Biochemist: The antibody Fv covers a mostly helical surface of a pentapeptide repeat protein from Microcystis, where charged and hydrophobic side chains mingle.

The target, possibly a single domain, is MQGDQKAVQHNYATPQNLAEAAQEIQQLISQLAQTYPTNTEIEKQTFVAQVDAEIKKNSRLRSILITGGIELIKVLCPPLGIPIEMGKKWLETANLSD

The starting Fv is VH: EVQLQESGAELMKPGASVKISCKATGYDVSIHGIEWIKQRPGHSLEWIGEIIQGLGLTYYNEKVKGKVTFTADASSNTAYMQLSSLTSEDSAVYYCARETIEGRYWGQGTTLTVSS VL: DIELTQSPATLSVTPGDSVSLSCRASQSIYKSLHWYQQKSHESPRLLIKYADELMSGIPSRFSGSGSGTDFTLSINSVETEDFGVYFCQQGLGRLTTFGGGTKLDIK

Here is the predicted structure of the unmutated complex.
Amino acid sequence: MQGDQKAVQHNYATPQNLAEAAQEIQQLISQLAQTYPTNTEIEKQTFVAQVDAEIKKNSRLRSILITGGIELIKVLCPPLGIPIEMGKKWLETANLSD
Amino acid sequence: EVQLQESGAELMKPGASVKISCKATGYDVSIHGIEWIKQRPGHSLEWIGEIIQGLGLTYYNEKVKGKVTFTADASSNTAYMQLSSLTSEDSAVYYCARETIEGRYWGQGTTLTVSS
Amino acid sequence: DIELTQSPATLSVTPGDSVSLSCRASQSIYKSLHWYQQKSHESPRLLIKYADELMSGIPSRFSGSGSGTDFTLSINSVETEDFGVYFCQQGLGRLTTFGGGTKLDIK
């Protein structure tokens, strides 16, 4: 009988790791901002949908969002021109897709 | 389960300062945020602000700028709000809260009475 | 700042009555409007998120509707445990704001 396997964890729960996660996800999402502007209401909705699509197919993005929680949304959204409440729905997508 | 336990009621004189504590269990207050919310008797809820220590960020409602200071202590998993230069307008119940996508977990509230 | 205006300030009803509470925002907040109930000496309790999403454990006699600037909380057949104060809340930007509240009193 095989013993317990060693678990490898990436710890995003420390203060340093949260700041690194914020930086990383800003870089990942800013590439979308080059293609999908956020000036009008329709553009904001389109951008939110594109980020949702990325969340569904990108397990690293999901892991970062789940670890950073709502606090991460609060720093991501203002520079992107996205209302914070719209960005909070991304956490729902990440949890459901996981 | 997230639980927030606030410090006990305070009776203070005008001009004094007070520090209200909020001890968290079920999550790490040094990483995730804590909000503070004021409610004067017979009045609505007023959001004071939040501290997100893991990102080095603090947000204050502009209406309370200079009145409040937020801190947090990782070793005790406790957040603090200090109110300075107390007046009768500071008499209220003060809640700490943890916002999540499922809603808020609320402390039980700390009653502050400022009376001469 | 986004202001939320609730009406009426007080609503006196008999158990079994159906009621509607209004919340109006000073600018569009889309569906980013949440409803809380607060009973005497208790912390607020979230009833409805995003205008119309009923929270788990909240009785189905509660419902919400609206988008943009005009929002309604409805209670079908008020029960005695429903008396208290109801607040709407938005957090579209960094500043969270609450409405002035509607007190639901027994007649």
């Amino acid at each position: 009988m095989q013993g317990d396997q060693k678990a490898v964890q990436h710890n995003y729960a420390t203060p340093q790791n949260l700041a690194e996660a914020a930086q990383e996800i800003q870089q990942l999402i800013s590439q979308l901002a080059q293609t999908y502007p956020t000036n009008t209401e329709i553009e904001k909705q389109t951008f939110v949908a594109q980020v949702d699509a990325e969340i569904k197919k990108n397990s690293r993005l999901r892991s970062i969002l789940i670890t950073g929680g709502i606090e991460l949304i609060k720093v991501l959204c203002p520079p992107l021109g996205i209302p914070i409440e719209m960005g909070k729905k991304w956490l729902e997508t990440a949890n459901l897709s996981d | 389960e997230v639980q927030l336990q606030e410090s006990g009621a305070e009776l203070m004189k005008p001009g004094a300062s007070v520090k209200i504590s909020c001890k968290a269990t079920g999550y790490d207050v040094s990483i995730h945020g804590i909000e503070w919310i004021k409610q004067r008797p017979g009045h609505s809820l007023e959001w004071i602000g939040e501290i997100i220590q893991g990102l080095g960020l603090t947000y204050y409602n502009e209406k309370v700028k200079g009145k409040v200071t937020f801190t947090a202590d990782a070793s005790s998993n406790t957040a603090y709000m200090q109110l300075s230069s107390l007046t009768s307008e500071d008499s209220a119940v003060y809640y700490c809260a943890r916002e999540t996508i499922e809603g808020r977990y609320w402390g039980q509230g700390t009653t502050l009475t400022v009376s001469s | 700042d986004i202001e939320l205006t609730q009406s009426p300030a007080t609503l006196s009803v008999t158990p079994g009555d159906s009621v509607s509470l209004s919340c109006r925002a000073s600018q569009s907040i889309y569906k980013s409007l949440h409803w809380y109930q607060q009973k005497s000496h208790e912390s607020p309790r979230l009833l409805i998120k995003y205008a119309d999403e009923l929270m788990s454990g909240i009785p189905s006699r509660f419902s919400g509707s609206g988008s943009g600037t005009d929002f309604t909380l409805s209670i079908n057949s008020v029960e005695t445990e429903d008396f208290g104060v109801y607040f709407c809340q938005q957090g579209l930007g960094r500043l969270t704001t609450f409405g002035g509240g509607t007190k639901l009193d027994i007649k």

Structural biologist: Its heavy chain (HC) and light chain (LC) are each numbered sequentially. Every structure and binding outcome here is computed, with no measured affinity behind it.

Biochemist: What does HC I101K + LC G91R do? HC I101 rests against target L91, and LC G91 grazes target I84 and E85.

Structural biologist: Predicted binding is greatly reduced, and no reliable pose emerges. Added charge or bulk could be responsible.

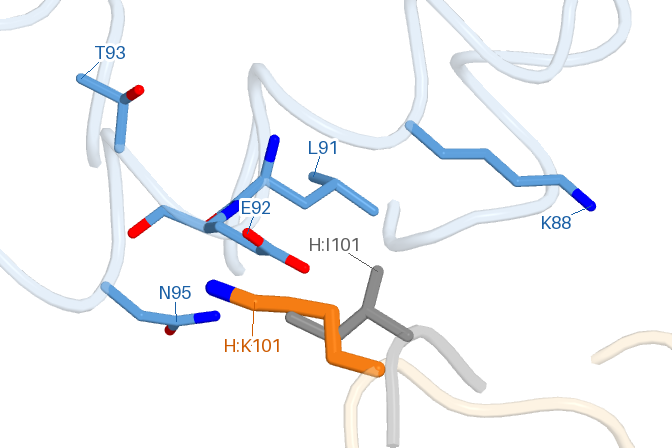
HC I101K overlaid on the baseline pose near target K88, L91 and E92, with old side chains gray, new ones orange and target residues blue. Here and below, any dashes link polar atoms that lie close in one sampled model; the discussion ignores those that don't recur across predictions.

Biochemist: And LC S32A + L92Y? S32 lies against target E85, while L92 touches target P83 and shares a backbone hydrogen bond with I84.

Structural biologist: Predicted binding is improved, making this mutant the baseline. LC A32 still meets E85. LC Y92 stays on P83 and hydrogen-bonds to target E41, so its longer, polar reach may help.

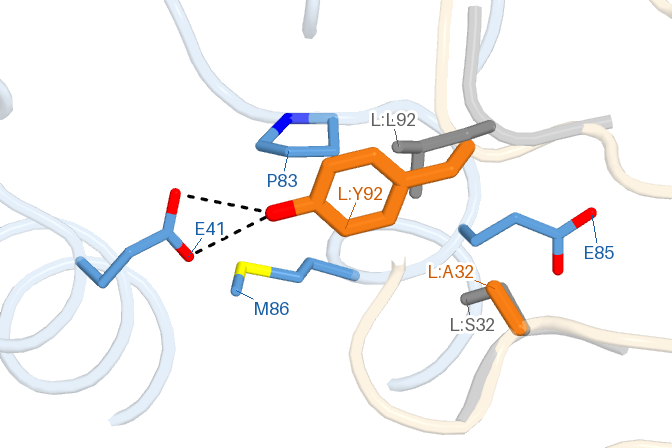
LC S32A + L92Y with target E41, P83, E85 and M86.

Biochemist: Take HC H32Y + I34M. H32 contacts and hydrogen-bonds to target E71, while I34 has no stable contact.

Structural biologist: Both swaps carry forward, as predicted binding is improved. HC Y32 leans on E71 and hydrogen-bonds to the backbone of target T67, plausibly a better anchor. HC M34 stays off the target, though it could contribute indirectly.

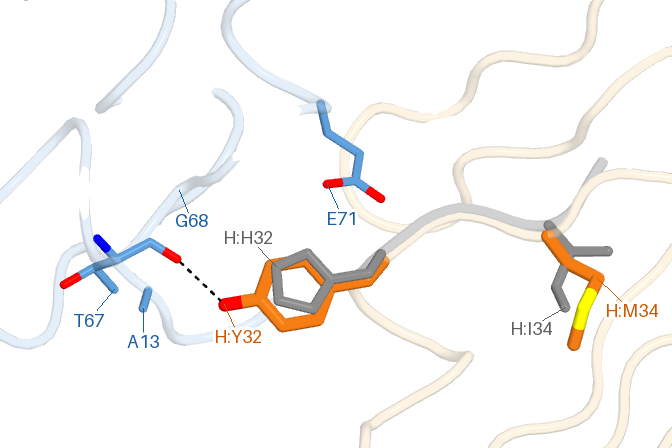
HC H32Y + I34M with target T67, G68 and E71.

Biochemist: What about HC E99Y + LC R94M? HC E99 touches target I70 and forms salt bridges with K74 and K88. LC R94 brushes target I84.

Structural biologist: The pair leaves predicted binding sharply reduced. HC Y99 hydrogen-bonds to target E85 and K88, and LC M94 meets target K74, P78 and I84. These contacts probably cannot replace an acid between two lysines.

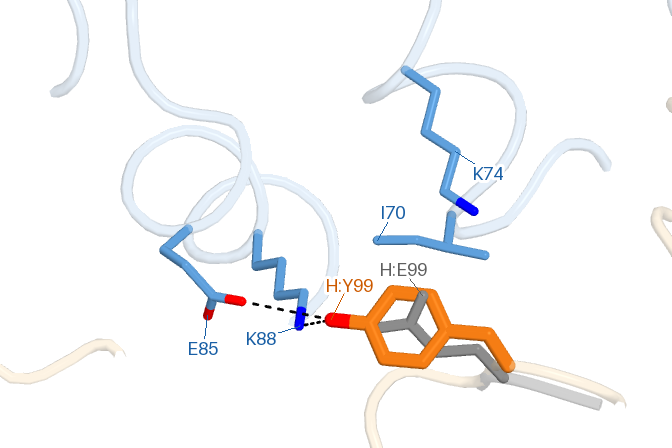
HC E99Y with target I70, K74, E85 and K88.

Biochemist: How does HC Y32E + LC G91E fare? HC Y32 holds target T67 and E71, and LC G91 skims target E85.

Structural biologist: Predicted binding is heavily reduced. HC E32 hardly reaches E71, which also loses its bonds to HC G33 and R98. LC E91 pairs with target K88 but sits near E85. Placing acids beside acids likely hurts.

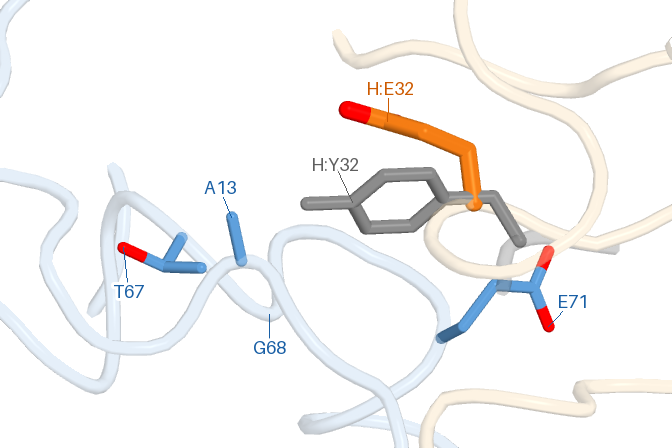
HC Y32E with target T67, G68 and E71.

Biochemist: Consider HC E50Y + LC Y92I. HC E50 forms a salt bridge with target K74, and LC Y92 contacts target E41 and P83.

Structural biologist: Here predicted binding is greatly reduced, and the pose shifts. HC Y50 lands on target K88 and LC I92 on target E71. Losing anchors on both chains may let the Fv slide.

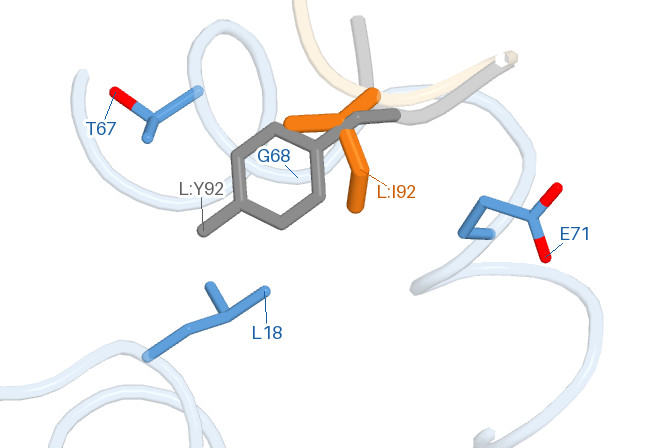
LC Y92I with target L18, T67, G68 and E71, the old binder overlaid on the new pose.

Biochemist: And HC G33R + LC G91N? The HC G33 backbone hydrogen-bonds to target E71, while LC G91 lightly touches target E85.

Structural biologist: No dependable pose appears, and predicted binding is severely reduced. Either glycine may occupy a space too tight for its replacement.

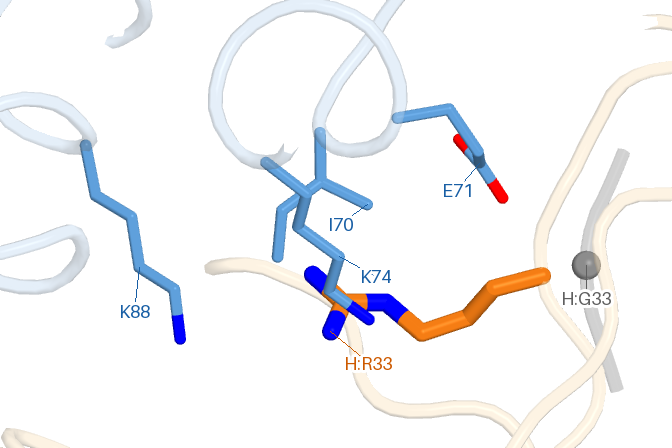
HC G33R overlaid on the baseline pose near target I70, E71 and K74.

Biochemist: What happens with HC L55F + LC G93M? HC L55 sits against target L18, A19, E71 and V75. LC G93 makes no lasting contact.

Structural biologist: With predicted binding improved, this becomes the baseline. HC F55 extends to target A22 and L72, apparently filling the hydrophobic patch more fully. LC M93 settles on target P83, and LC Y92 gains a backbone hydrogen bond with target E85. Either swap could supply the benefit.

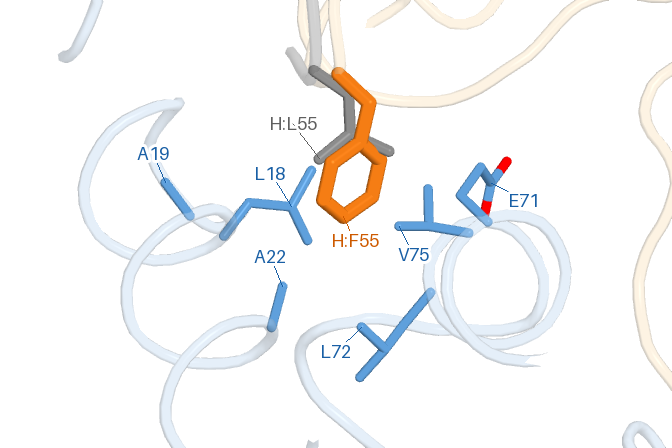
HC L55F with target L18, A19, A22, L72 and V75.

Biochemist: How about LC R94I + T96Q? R94 now hydrogen-bonds to the backbone of target K74 and touches I84. T96 has no regular partner.

Structural biologist: Predicted binding is improved, so both stay. LC I94 nestles against K74 and I84, LC Q96 grazes K74, and HC Y59 takes over the hydrogen bond. HC E99 loses its bridge to target K88, but removing a positive charge beside K74 may outweigh that.

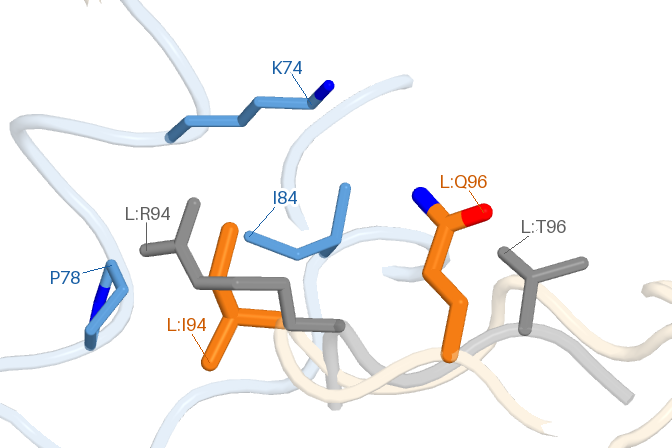
LC R94I + T96Q with target K74, P78 and I84.

Biochemist: Take LC Y50F + Y92E. Y50 touches target E85 and hydrogen-bonds to K88. Y92 covers target P83 and E85, with backbone bonds to I84 and E85.

Structural biologist: This mutant's predicted binding is reduced. LC F50 lacks the hydroxyl for K88, and LC E92 keeps P83 and I84 but releases E85. Both losses may count.

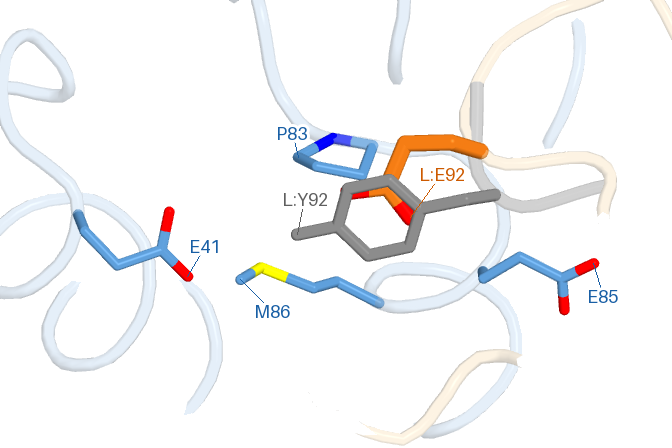
LC Y92E with target E41, P83, E85 and M86.

Biochemist: What of HC E99A + LC G91N? HC E99 touches target I70 and pairs with K74, while LC G91 skirts target I84 and E85.

Structural biologist: Predicted binding is drastically reduced, without a trustworthy pose. Losing the salt bridge and crowding the glycine site are both plausible causes.

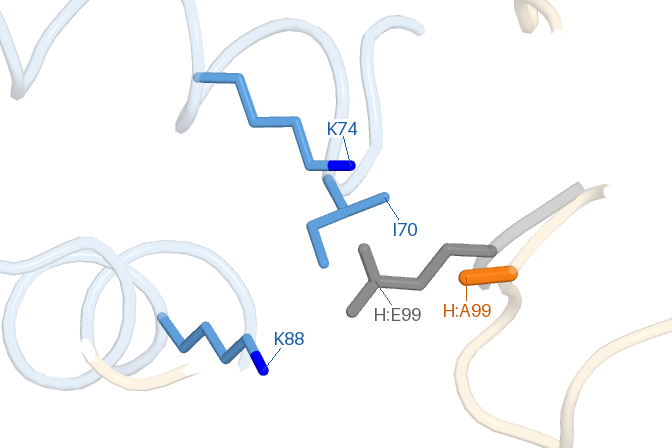
HC E99A overlaid on the baseline pose near target I70, K74 and K88.

Biochemist: And LC Y30G + M55I? Y30 hydrogen-bonds to target E41 and Q45, while M55 has no steady partner.

Structural biologist: Predicted binding is essentially unchanged, and the baseline stands. Neither new residue holds the target. Those hydrogen bonds may be worth little, perhaps because water substitutes readily.

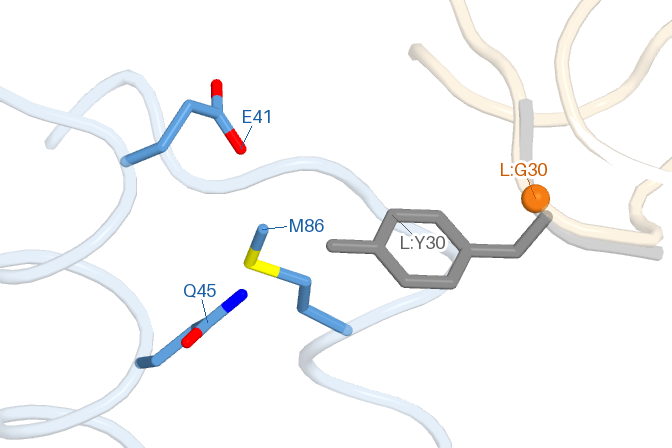
LC Y30G with target E41, Q45 and M86.

Biochemist: Consider HC I52V + LC I94S. HC I52 lies against target E71 and K74, and LC I94 against target K74 and I84.

Structural biologist: Together they leave predicted binding reduced. HC V52 keeps only E71, LC S94 merely brushes target P78 and I84, and HC Y59 loses its hydrogen bond. Shorter side chains probably leave K74 poorly enclosed.

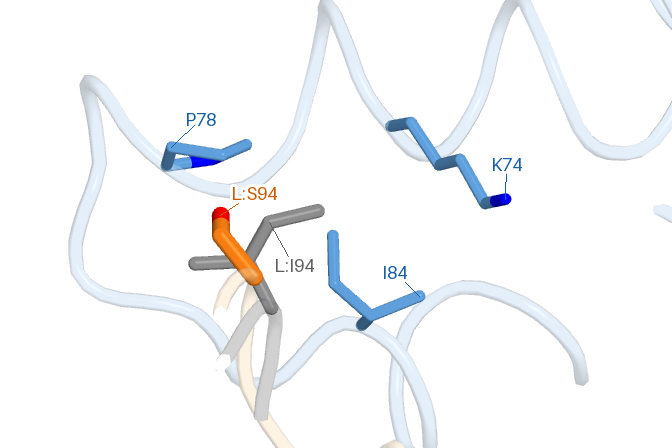
LC I94S with target K74, P78 and I84.

Biochemist: What does HC G33K + LC A32I give? HC G33 bonds through its backbone to target E71, and LC A32 abuts target E85.

Structural biologist: Predicted binding is strongly reduced, and the Fv finds no convincing placement. Crowding at either site could explain it.

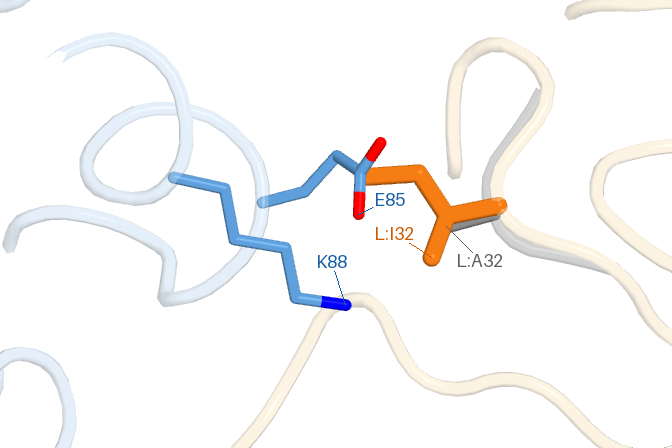
LC A32I overlaid on the baseline pose near target E85 and K88.

Biochemist: And HC G33D + LC Y50D? HC G33 has that bond to target E71, while LC Y50 contacts target E85 and K88.

Structural biologist: Predicted binding is reduced. HC D33 keeps the backbone bond and pairs with target K74, so some side chain fits here. However, it sits near E71, LC D50 sits near E85, and HC Y32 releases target T67. Charge repulsion is the likely cost.

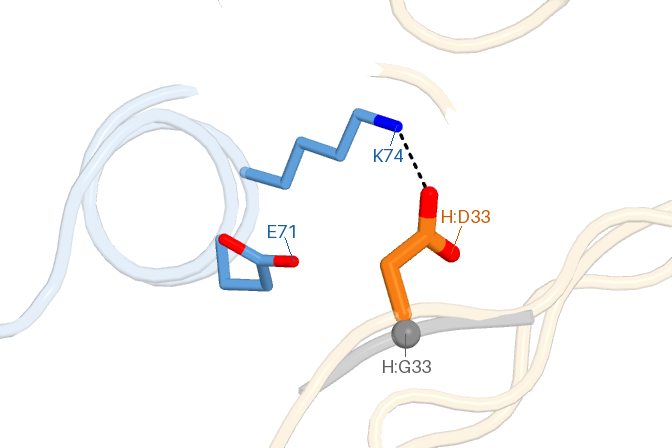
HC G33D with target E71 and K74.

Biochemist: Which design comes out best?

Structural biologist: The one combining HC H32Y + I34M + L55F with LC S32A + L92Y + G93M + R94I + T96Q. Its predicted binding is greatly improved over the start, with a confidently modelled interface.

Its sequence is VH: EVQLQESGAELMKPGASVKISCKATGYDVSIYGMEWIKQRPGHSLEWIGEIIQGFGLTYYNEKVKGKVTFTADASSNTAYMQLSSLTSEDSAVYYCARETIEGRYWGQGTTLTVSS VL: DIELTQSPATLSVTPGDSVSLSCRASQSIYKALHWYQQKSHESPRLLIKYADELMSGIPSRFSGSGSGTDFTLSINSVETEDFGVYFCQQGYMILQTFGGGTKLDIK

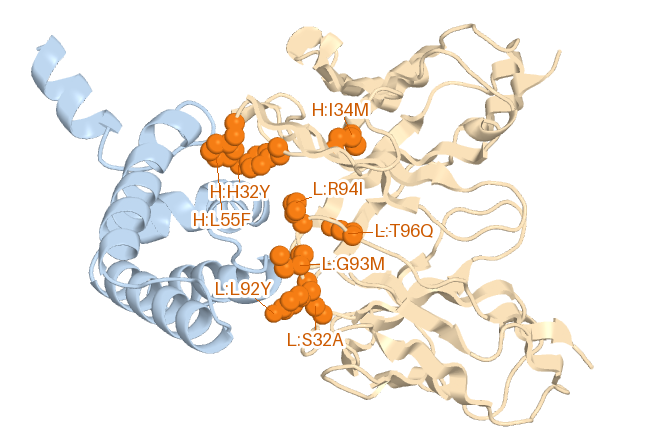
The final complex, with the target pale blue, the binder pale orange and side chains changed from the start as orange spheres.

Biochemist: So what does this target want from a binder?

Structural biologist: The predictions favor complementary charges at the center. HC E50 and E99 meet target K74, while HC R98 and the G33 backbone hold target E71. Around them, they favor aromatics: HC F55 on the hydrophobic patch around target L18 and V75, HC Y32 at target T67, LC Y50 at target K88, and LC Y92 along target P83 to E85. Hydrophobic HC I52, LC M93 and LC I94 add packing, while LC Y30 seems dispensable.

Because the swaps come in pairs, each residue's role is an inference. Still, the predictions argue against new acids near target E71 or E85, removing the acids or trimming the packing around target K74, and enlarging HC G33, LC G91 or LC A32.